Editing a minibinder against a GNAT family protein

The target is a member of the GNAT family, the GCN5-related N-acetyltransferases. Its binding site spans helices, neighbouring loops and a short stretch of strand.

Target sequence: MPAKTPSPITLTGRHIRLEPLTMAHLPDLFVAGGGDEEIWRWQGGPTPTRQEDLGVTLREVLDEAERGATVPFAVILLTTGRAIGWSTYLDIEVDDERLEIGWTWYGREHWRTAVNSEAKLLLLTHAFEELGMGRVQLKTDHRNERSQTAIARLGARREGVLRRHRRRHDGTWRDTVYFSLLAEEWPAAKERLHTALAAVAQP

Starting binder: SGKEQAKLFEKVLAFLKEEVAEIIENGGAKDQPGFYSAEDVLWLAESFLKNVENSNADYSKEMPKEKIISQTKELIAILEELLK

Predicted starting complex, target first:
């Protein structure tokens, strides 16, 4: 069955909801991530210290989505109803049955919680089981060991490093590490994600 | 559903035991792709312990709440030693 083009939809889990990202999410997103150098350390721009600074970045993300190149999701924490970060389908190649999950951040208080695991569960389930993708890729900065570990934890295979791949905000050059997860690998990865979520889930 | 929650806790404990055994067999597995690190498994085990302690699931006679707690604490102790 041929793969389908992703579209802005809502994906609901037990801890979070992923919904289409909009400018209306900006105040919550600034509360979650504004001023926090660790959240923005590996992003393409400086840490936003004012809401309008984050608004510029959010506008750029939404402009890319309006051109049809990406599908960004706001991550909504169900216990509060607040947007706490975002994650994105990008590098979408429907004829090749592949896409990338990336452009991801969450407020730091949500690191080492169910948030990232459930976001990946929702996005990967949709990509593989509903959209019919054969490959999902993930990438990160070679220096970002936390991100590399999180990606490998999914069972994704490290494929290599693109040397001098892009310029960082500080003017240095980034090497980019690529990982992939294939549709035939997804059932095992899904089970491991479910079990890890159960470890942290409240009754 | 209280029995379902208890069965889920047994599954999580079995998963944590498998991860710790893998870490031990592979020499602390910090750099092995595709597996949870000892730091990750410790975090999962600590979170799980809190969830079990706060739960009123309908535990089986074979795996009562106190046994799940004690076995989880044993795994935490092993992981803490491995991370020294």
């Amino acid at each position: 069955m041929p793969a389908k083009t992703p579209s802005p939809i809502t994906l609901t889990g037990r801890h979070i909801r992923l919904e289409p990202l909009t400018m209306a999410h900006l105040p919550d997103l600034f509360v979650a991530g504004g001023g926090d150098e660790e959240i923005w350390r590996w992003q393409g721009g400086p840490t936003p210290t004012r809401q309008e600074d984050l608004g510029v970045t959010l506008r750029e993300v939404l402009d890319e989505a309006e051109r049809g190149a990406t599908v960004p999701f706001a991550v909504i924490l169900l216990t509060t109803g607040r947007a706490i970060g975002w994650s994105t389908y990008l590098d979408i190649e429907v004829d090749d049955e592949r896409l990338e999950i990336g452009w991801t951040w969450y407020g730091r208080e949500h690191w080492r919680t169910a948030v990232n695991s459930e976001a990946k569960l929702l996005l990967l389930t949709h990509a593989f089981e509903e959209l019919g993708m054969g490959r999902v890729q993930l990438k990160t900065d070679h220096r970002n060991e936390r991100s590399q570990t999180a990606i490998a934890r999914l069972g994704a295979r490290r494929e290599g490093v693109l040397r001098r791949h892009r310029r960082r905000h500080d003017g240095t050059w980034r090497d980019t590490v690529y990982f992939s997860l294939l549709a035939e690998e997804w059932p095992a990865a899904k089970e491991r994600l479910h079990t890890a979520l159960a470890a942290v889930a409240q009754p | 559903s209280g029995k379902e929650q208890a069965k889920l806790f047994e599954k999580v404990l079995a998963f944590l035991k498998e991860e710790v055994a893998e870490i031990i067999e592979n020499g602390g597995a910090k750099d092995q792709p595709g597996f949870y690190s000892a730091e990750d498994v410790l975090w999962l085990a600590e979170s799980f312990l809190k969830n079990v302690e706060n739960s009123n699931a309908d535990y089986s006679k074979e795996m009562p709440k106190e046994k799940i707690i004690s076995q989880t604490k044993e795994l935490i102790a092993i992981l803490e030693e491995l991370l020294k």

All structures and binding changes described here are computed predictions, not experimental observations. The binder has 84 residues, so every residue numbered above 100 belongs to the target. Each variant is made from the baseline, the best design so far, and compared with it.

1. Binder Asp40 forms a salt bridge with target Arg153, while Phe48 rests against Ala199 and shares a backbone hydrogen bond with it. Is binding better after Asp40Leu and Phe48Leu, or not? Prediction: It is far worse. The model cannot place the binder reliably. Losing the charge pair or the aromatic ring could be responsible, and this variant cannot separate them.

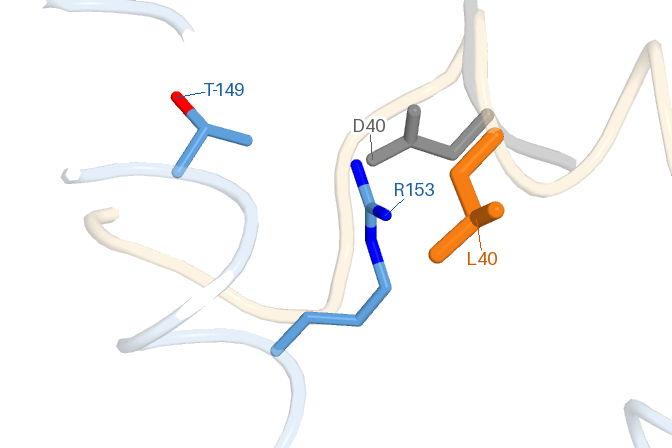
Asp40Leu laid onto the baseline pose near Thr149 and Arg153, with the old side chain gray, the new one orange and target residues blue. These views use one predicted model apiece and draw its polar contacts as dashes; only those that persist from model to model count as bonds in the text.

2. Glu19, in the binder's first helix, pairs with target Arg192, and loop residue Tyr36 lies against Arg153 and Arg192. Is Glu19Asp with Tyr36Gly better, worse or a tie? Prediction: Worse. Asp19 keeps the salt bridge, but Gly36 makes no lasting contact. The binder shifts, and Asp40 trades Arg153 for Arg146. Removing the ring probably unseats the loop.

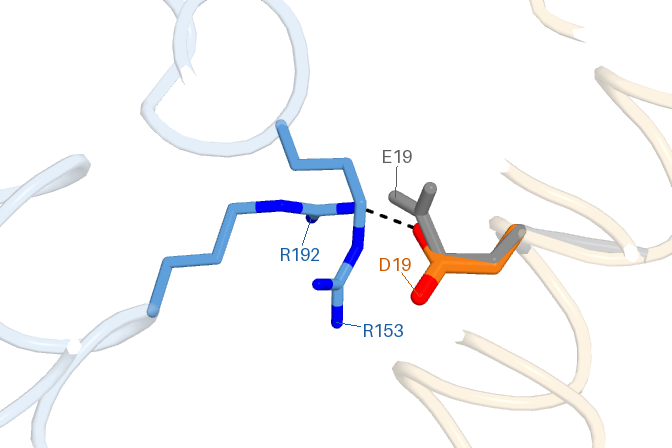
Glu19Asp near target Arg153 and Arg192, with the baseline laid onto the new pose.

3. In the binder's second helix, Phe48 touches Ala199, and Asn51 hydrogen-bonds to the backbone of Ala199 and Val200. Is the Phe48Tyr and Asn51Asp version a better binder than the baseline? Prediction: No, it is a much poorer one. No dependable pose emerges. Aspartate cannot donate hydrogen bonds as asparagine does, and tyrosine's hydroxyl may fit badly, so either edit could contribute.

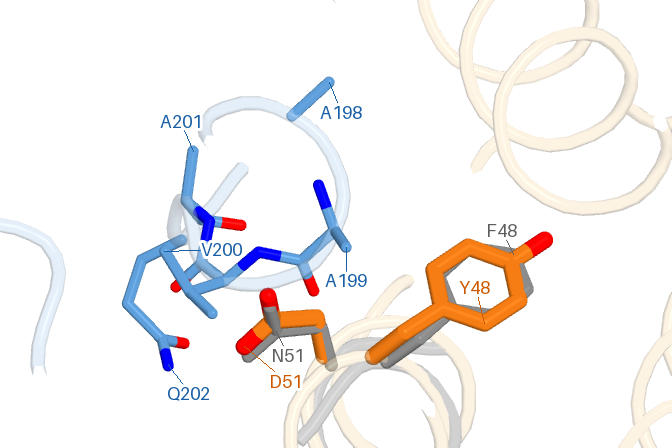
Phe48Tyr and Asn51Asp laid onto the baseline pose beside target Ala198 through Gln202.

4. Consider Trp43Phe with Asn51Gln. Trp43, in the second helix, touches Arg112, Thr113 and Val200 and hydrogen-bonds to Arg112's backbone, while Asn51 bonds to Ala199 and Val200. Does the pair raise, lower or preserve binding? Prediction: It raises it, and becomes the baseline. Phe43 only grazes Arg112 and Thr113. Gln51 bonds to the backbone of Ala198 and Ala199 and touches Ala201, and Tyr36 gains Ala196. Glutamine's longer reach may help, though neither edit is isolated.

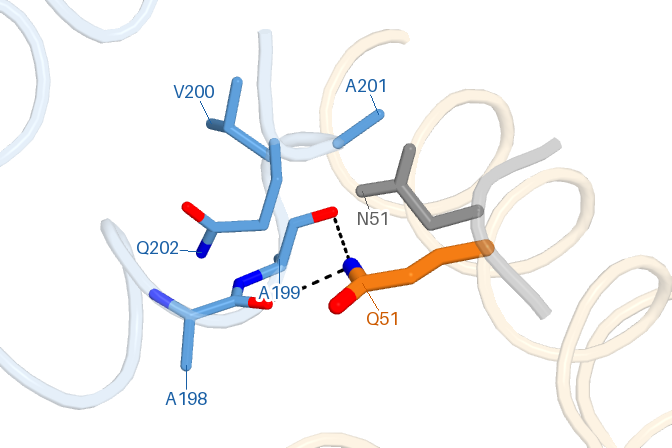
Asn51Gln beside target Ala198 through Gln202.

5. Pro33, in the binder's loop, sits against target Gly155. Does Pro33Met improve binding, or not? Prediction: No, binding is worse. The binder shifts, Met33 meets Trp111, and Gly34 loses its hydrogen bonds to Ala152 and Arg192. Proline's rigid ring probably holds the loop in shape.

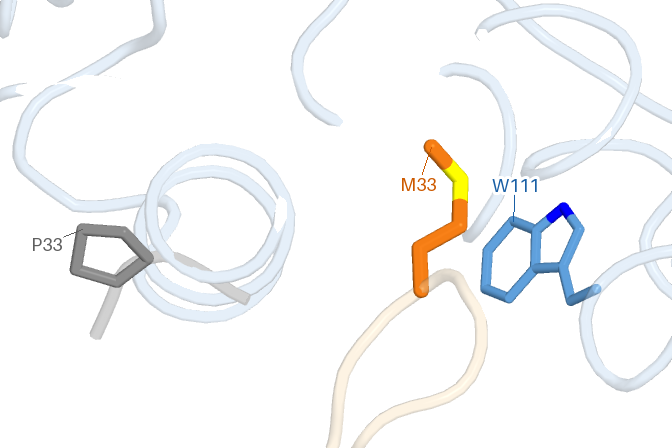
Pro33Met near target Trp111, with the baseline laid onto the new pose.

6. Loop residue Ser37 has no persistent contact with the target. Which label fits Ser37Leu: better, worse or tie? Prediction: Worse. Leu37 finds no partner either, and Tyr36 loses Ala196. The extra bulk may disturb the neighbouring ring.

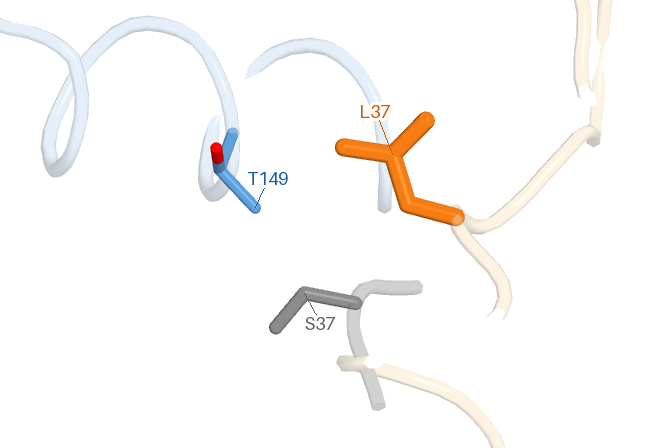
Ser37Leu near target Thr149.

7. Glu19 pairs with Arg192, and Tyr36 rests on Arg153 and Ala196. Do Glu19His and Tyr36Trp make a better binder than the baseline? Prediction: Yes, and both edits carry forward. His19 gives up the salt bridge, Trp36 keeps tyrosine's partners, and Phe15 gains Arg192. The broader ring may cover this patch more fully, although the two edits' contributions cannot be separated.

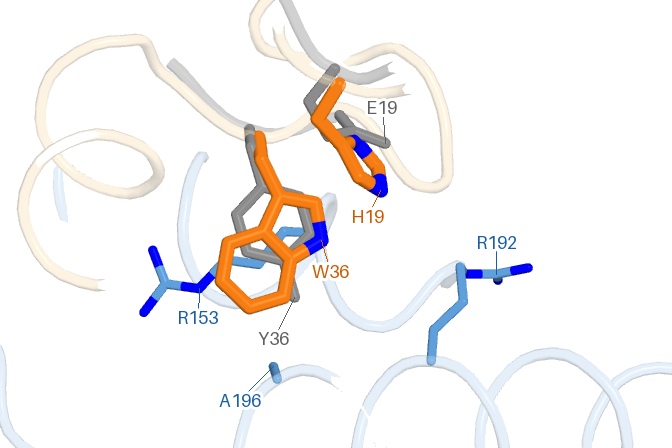
Glu19His and Tyr36Trp with target Arg153, Arg192 and Ala196.

8. Consider Pro33Ile, where proline now lies along target Gly155, Ala156 and Arg157. Does it raise, lower or preserve binding? Prediction: It lowers it sharply. Ile33 touches Gln148 instead. The loop loses Lys30's salt bridge to Glu145, Asp31's contact with Arg158 and Gly34's bond to Ala152. A hydrophobic side chain apparently cannot replace proline's backbone constraint.

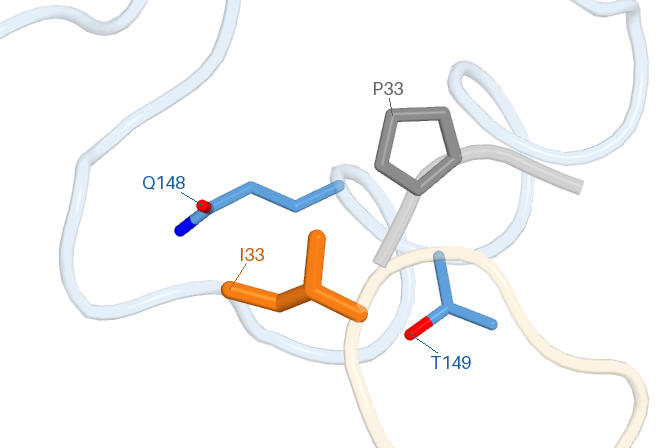
Pro33Ile near target Gln148 and Thr149, with the baseline laid onto the new pose.

9. Asp40, in the second helix, now forms salt bridges with Arg112 and Arg153. Is binding better after Asp40Leu alone, or not? Prediction: It is far worse. The binder has no reliable placement. The likely cause is that leucine offers no negative charge to balance these arginines.

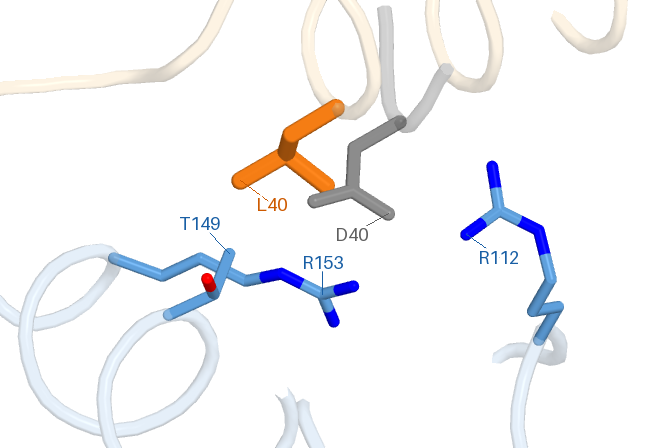
Asp40Leu with target Arg112, Thr149 and Arg153.

10. Ser37 now brushes target Thr149. Is Ser37Ala better, worse or a tie? Prediction: Better, making this the baseline. Ala37 brushes Thr149 just as lightly, so contacts do not explain the gain. Given leucine's result, a small nonpolar side chain may suit the loop's shape.

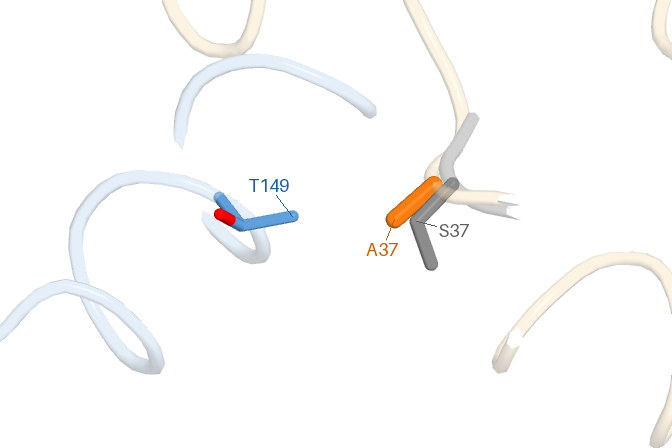
Ser37Ala near target Thr149.

11. Trp36 lies against Arg153 and Ala196. Is the Trp36Phe version a better binder than the baseline? Prediction: No, it is far poorer. Phe36 keeps both partners and Asp40 adds packing against Arg153, so the contacts leave the drop unexplained. Tryptophan's larger surface or its ring NH may matter.

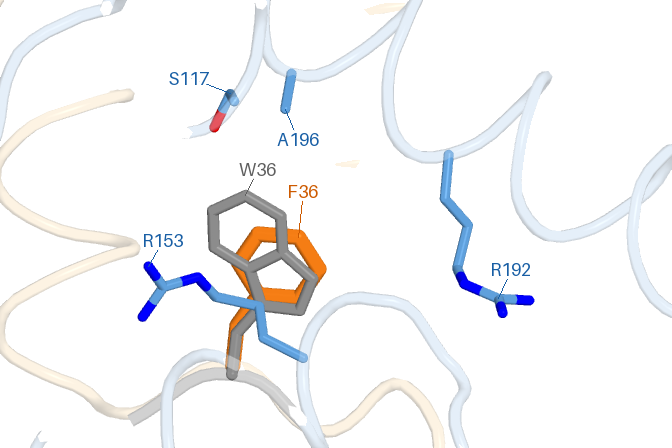
Trp36Phe with target Ser117, Arg153, Arg192 and Ala196.

12. Consider Pro33Met with Trp36Phe. Pro33 touches Gly155 through Arg157, and Trp36 touches Arg153 and Ala196. Is binding raised, lowered or preserved? Prediction: Greatly lowered. The binder shifts, Met33 meets Arg146, and Phe36 has no stable partner. The links from Lys30 to Glu145, Gly34 to Ala152 and Asp40 to Arg112 disappear, suggesting a dislodged loop.

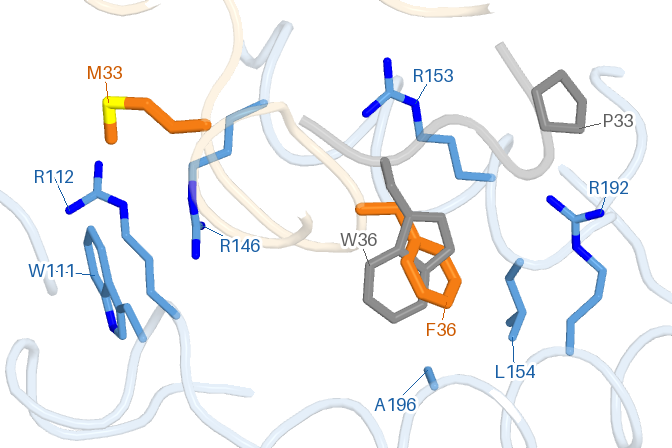
Pro33Met and Trp36Phe near target Arg146, Arg153 and Ala196, with the baseline laid onto the new pose.

13. His19 makes no lasting target contact, while Trp36 covers Arg153 and Ala196. Do His19Glu and Trp36Phe improve binding, or not? Prediction: No, it is far worse. Glu19 regains its salt bridge to Arg192, but Phe36 keeps only Arg153. Phe15 loses Arg192, Pro33 loses Ala156, and Gly34 loses Ala152. The restored charge pair seemingly cannot make up for the smaller ring.

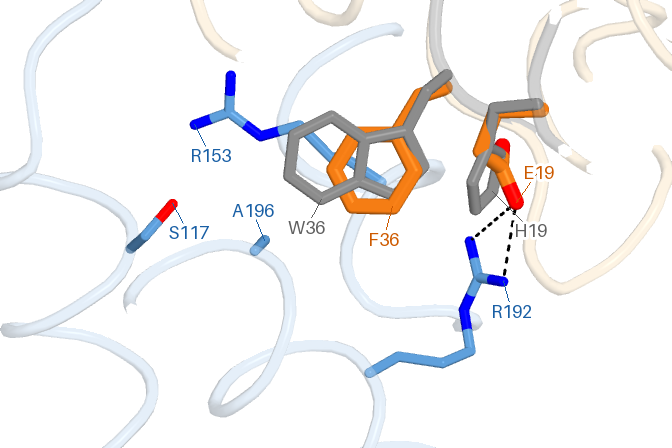
His19Glu and Trp36Phe with target Ser117, Arg153, Arg192 and Ala196.

14. Pro33 rests along Gly155 through Arg157. On the current baseline, is Pro33Met alone better, worse or a tie? Prediction: Much worse. Met33 only skims Thr149, and the links from Phe15 to Arg192, Lys30 to Glu145 and Gly34 to Ala152 vanish. This again suggests that proline organizes its neighbours.

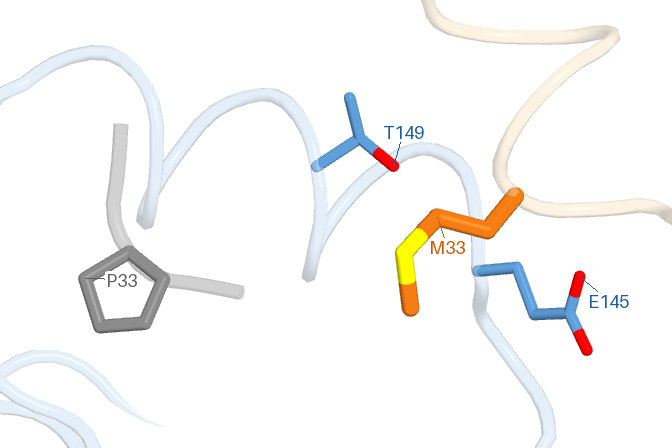
Pro33Met near target Glu145 and Thr149, with the baseline laid onto the new pose.

15. In the first helix, Lys11 forms a salt bridge with Glu191, and Phe15 lies across Arg192, Thr195 and Ala196. Do Lys11Ile and Phe15Ser make a better binder? Prediction: No, a far poorer one. The model finds no convincing pose. Removing a charge pair and a large ring together probably loosens this helix's hold on the target.

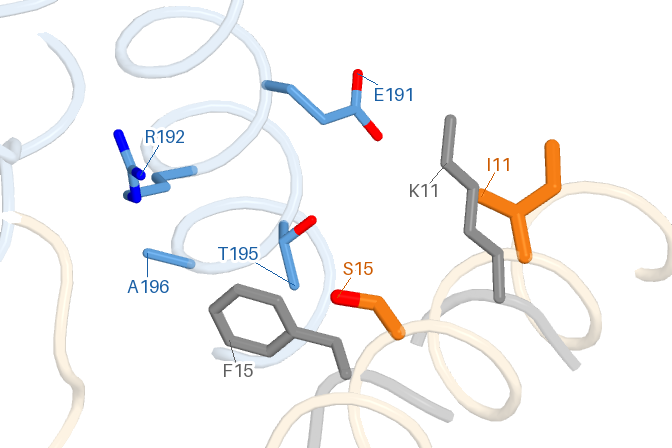
Lys11Ile and Phe15Ser with target Glu191, Arg192, Thr195 and Ala196.

16. Consider Phe15Val with Gln51Phe. Phe15 covers Arg192, Thr195 and Ala196, while Gln51 bonds to Ala198 and Ala199 and touches Ala201. Do they raise, lower or preserve binding? Prediction: They lower it sharply. The binder's placement becomes uncertain. Valine may be too short, phenylalanine too bulky, or both.

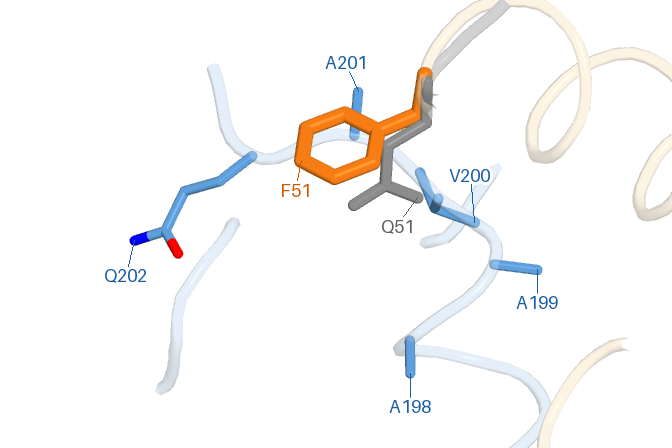
Gln51Phe laid onto the baseline pose beside target Ala198 through Gln202.

17. Glu18, in the first helix, has no regular target partner, and Gln51 bonds to the backbone of Ala198 and Ala199. Is binding better after Glu18Met and Gln51Val, or not? Prediction: Not better, but about the same, so the baseline stays. Met18 remains unengaged, and Val51 nestles against Val200 and Ala201. Nonpolar packing may offset the lost hydrogen bonds.

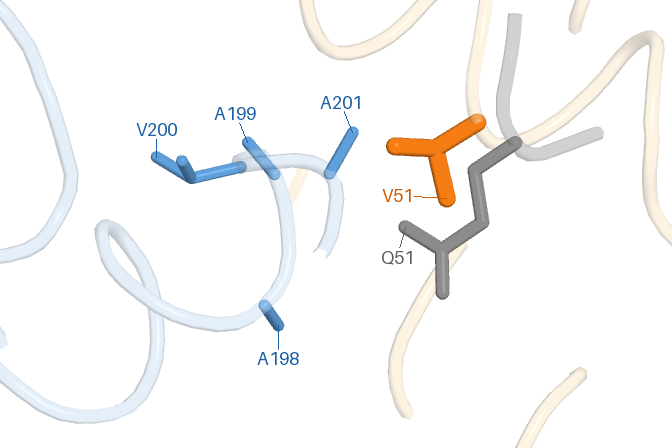
Gln51Val beside target Ala198 through Ala201.

18. Ala37 lightly touches Thr149, and Phe43 now rests against Arg112 and Thr113. Is Ala37Thr with Phe43Thr better, worse or a tie? Prediction: Far worse. No trustworthy pose results. A branched residue may crowd the loop at 37, or position 43 may need its ring, but neither edit is tested alone.

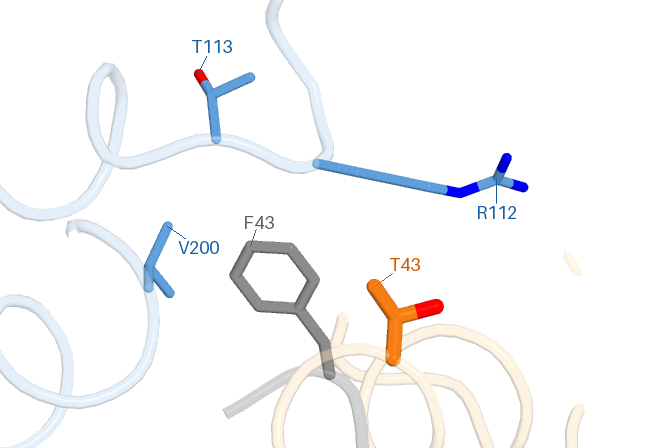
Phe43Thr with target Arg112, Thr113 and Val200.

The best design overall is variant 10, which carries Glu19His, Tyr36Trp, Ser37Ala, Trp43Phe and Asn51Gln. It is predicted to bind far better than the starting design, with a confidently modelled interface.

Final binder: SGKEQAKLFEKVLAFLKEHVAEIIENGGAKDQPGFWAAEDVLFLAESFLKQVENSNADYSKEMPKEKIISQTKELIAILEELLK

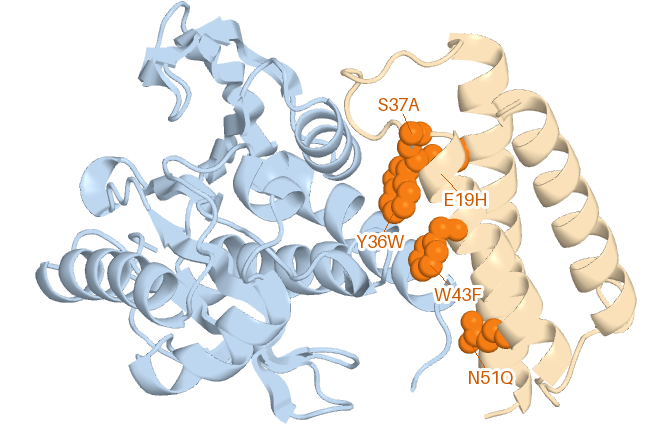
The final complex, with the target pale blue, the binder pale orange and side chains that differ from the start as orange spheres.

What does this target want from a binder? Single edits give the clearest evidence. The predictions favor proline at 33 against target Gly155 through Arg157, tryptophan at 36 over Arg153 and Ala196, a small alanine at 37, and negatively charged aspartate at 40 between Arg112 and Arg153.

Paired edits give less certain support for Lys11 opposite Glu191 and for phenylalanines at 15, 43 and 48. In the model, binder Leu8, Val12 and Leu44 add nonpolar packing on the alanine-rich target helix. Position 51 appears to accept glutamine or valine, and the salt bridge from 19 looks dispensable.

The predictions disfavor replacing Pro33, shrinking Trp36, adding bulk at 37 and swapping Asp40's charge for a hydrophobic side chain.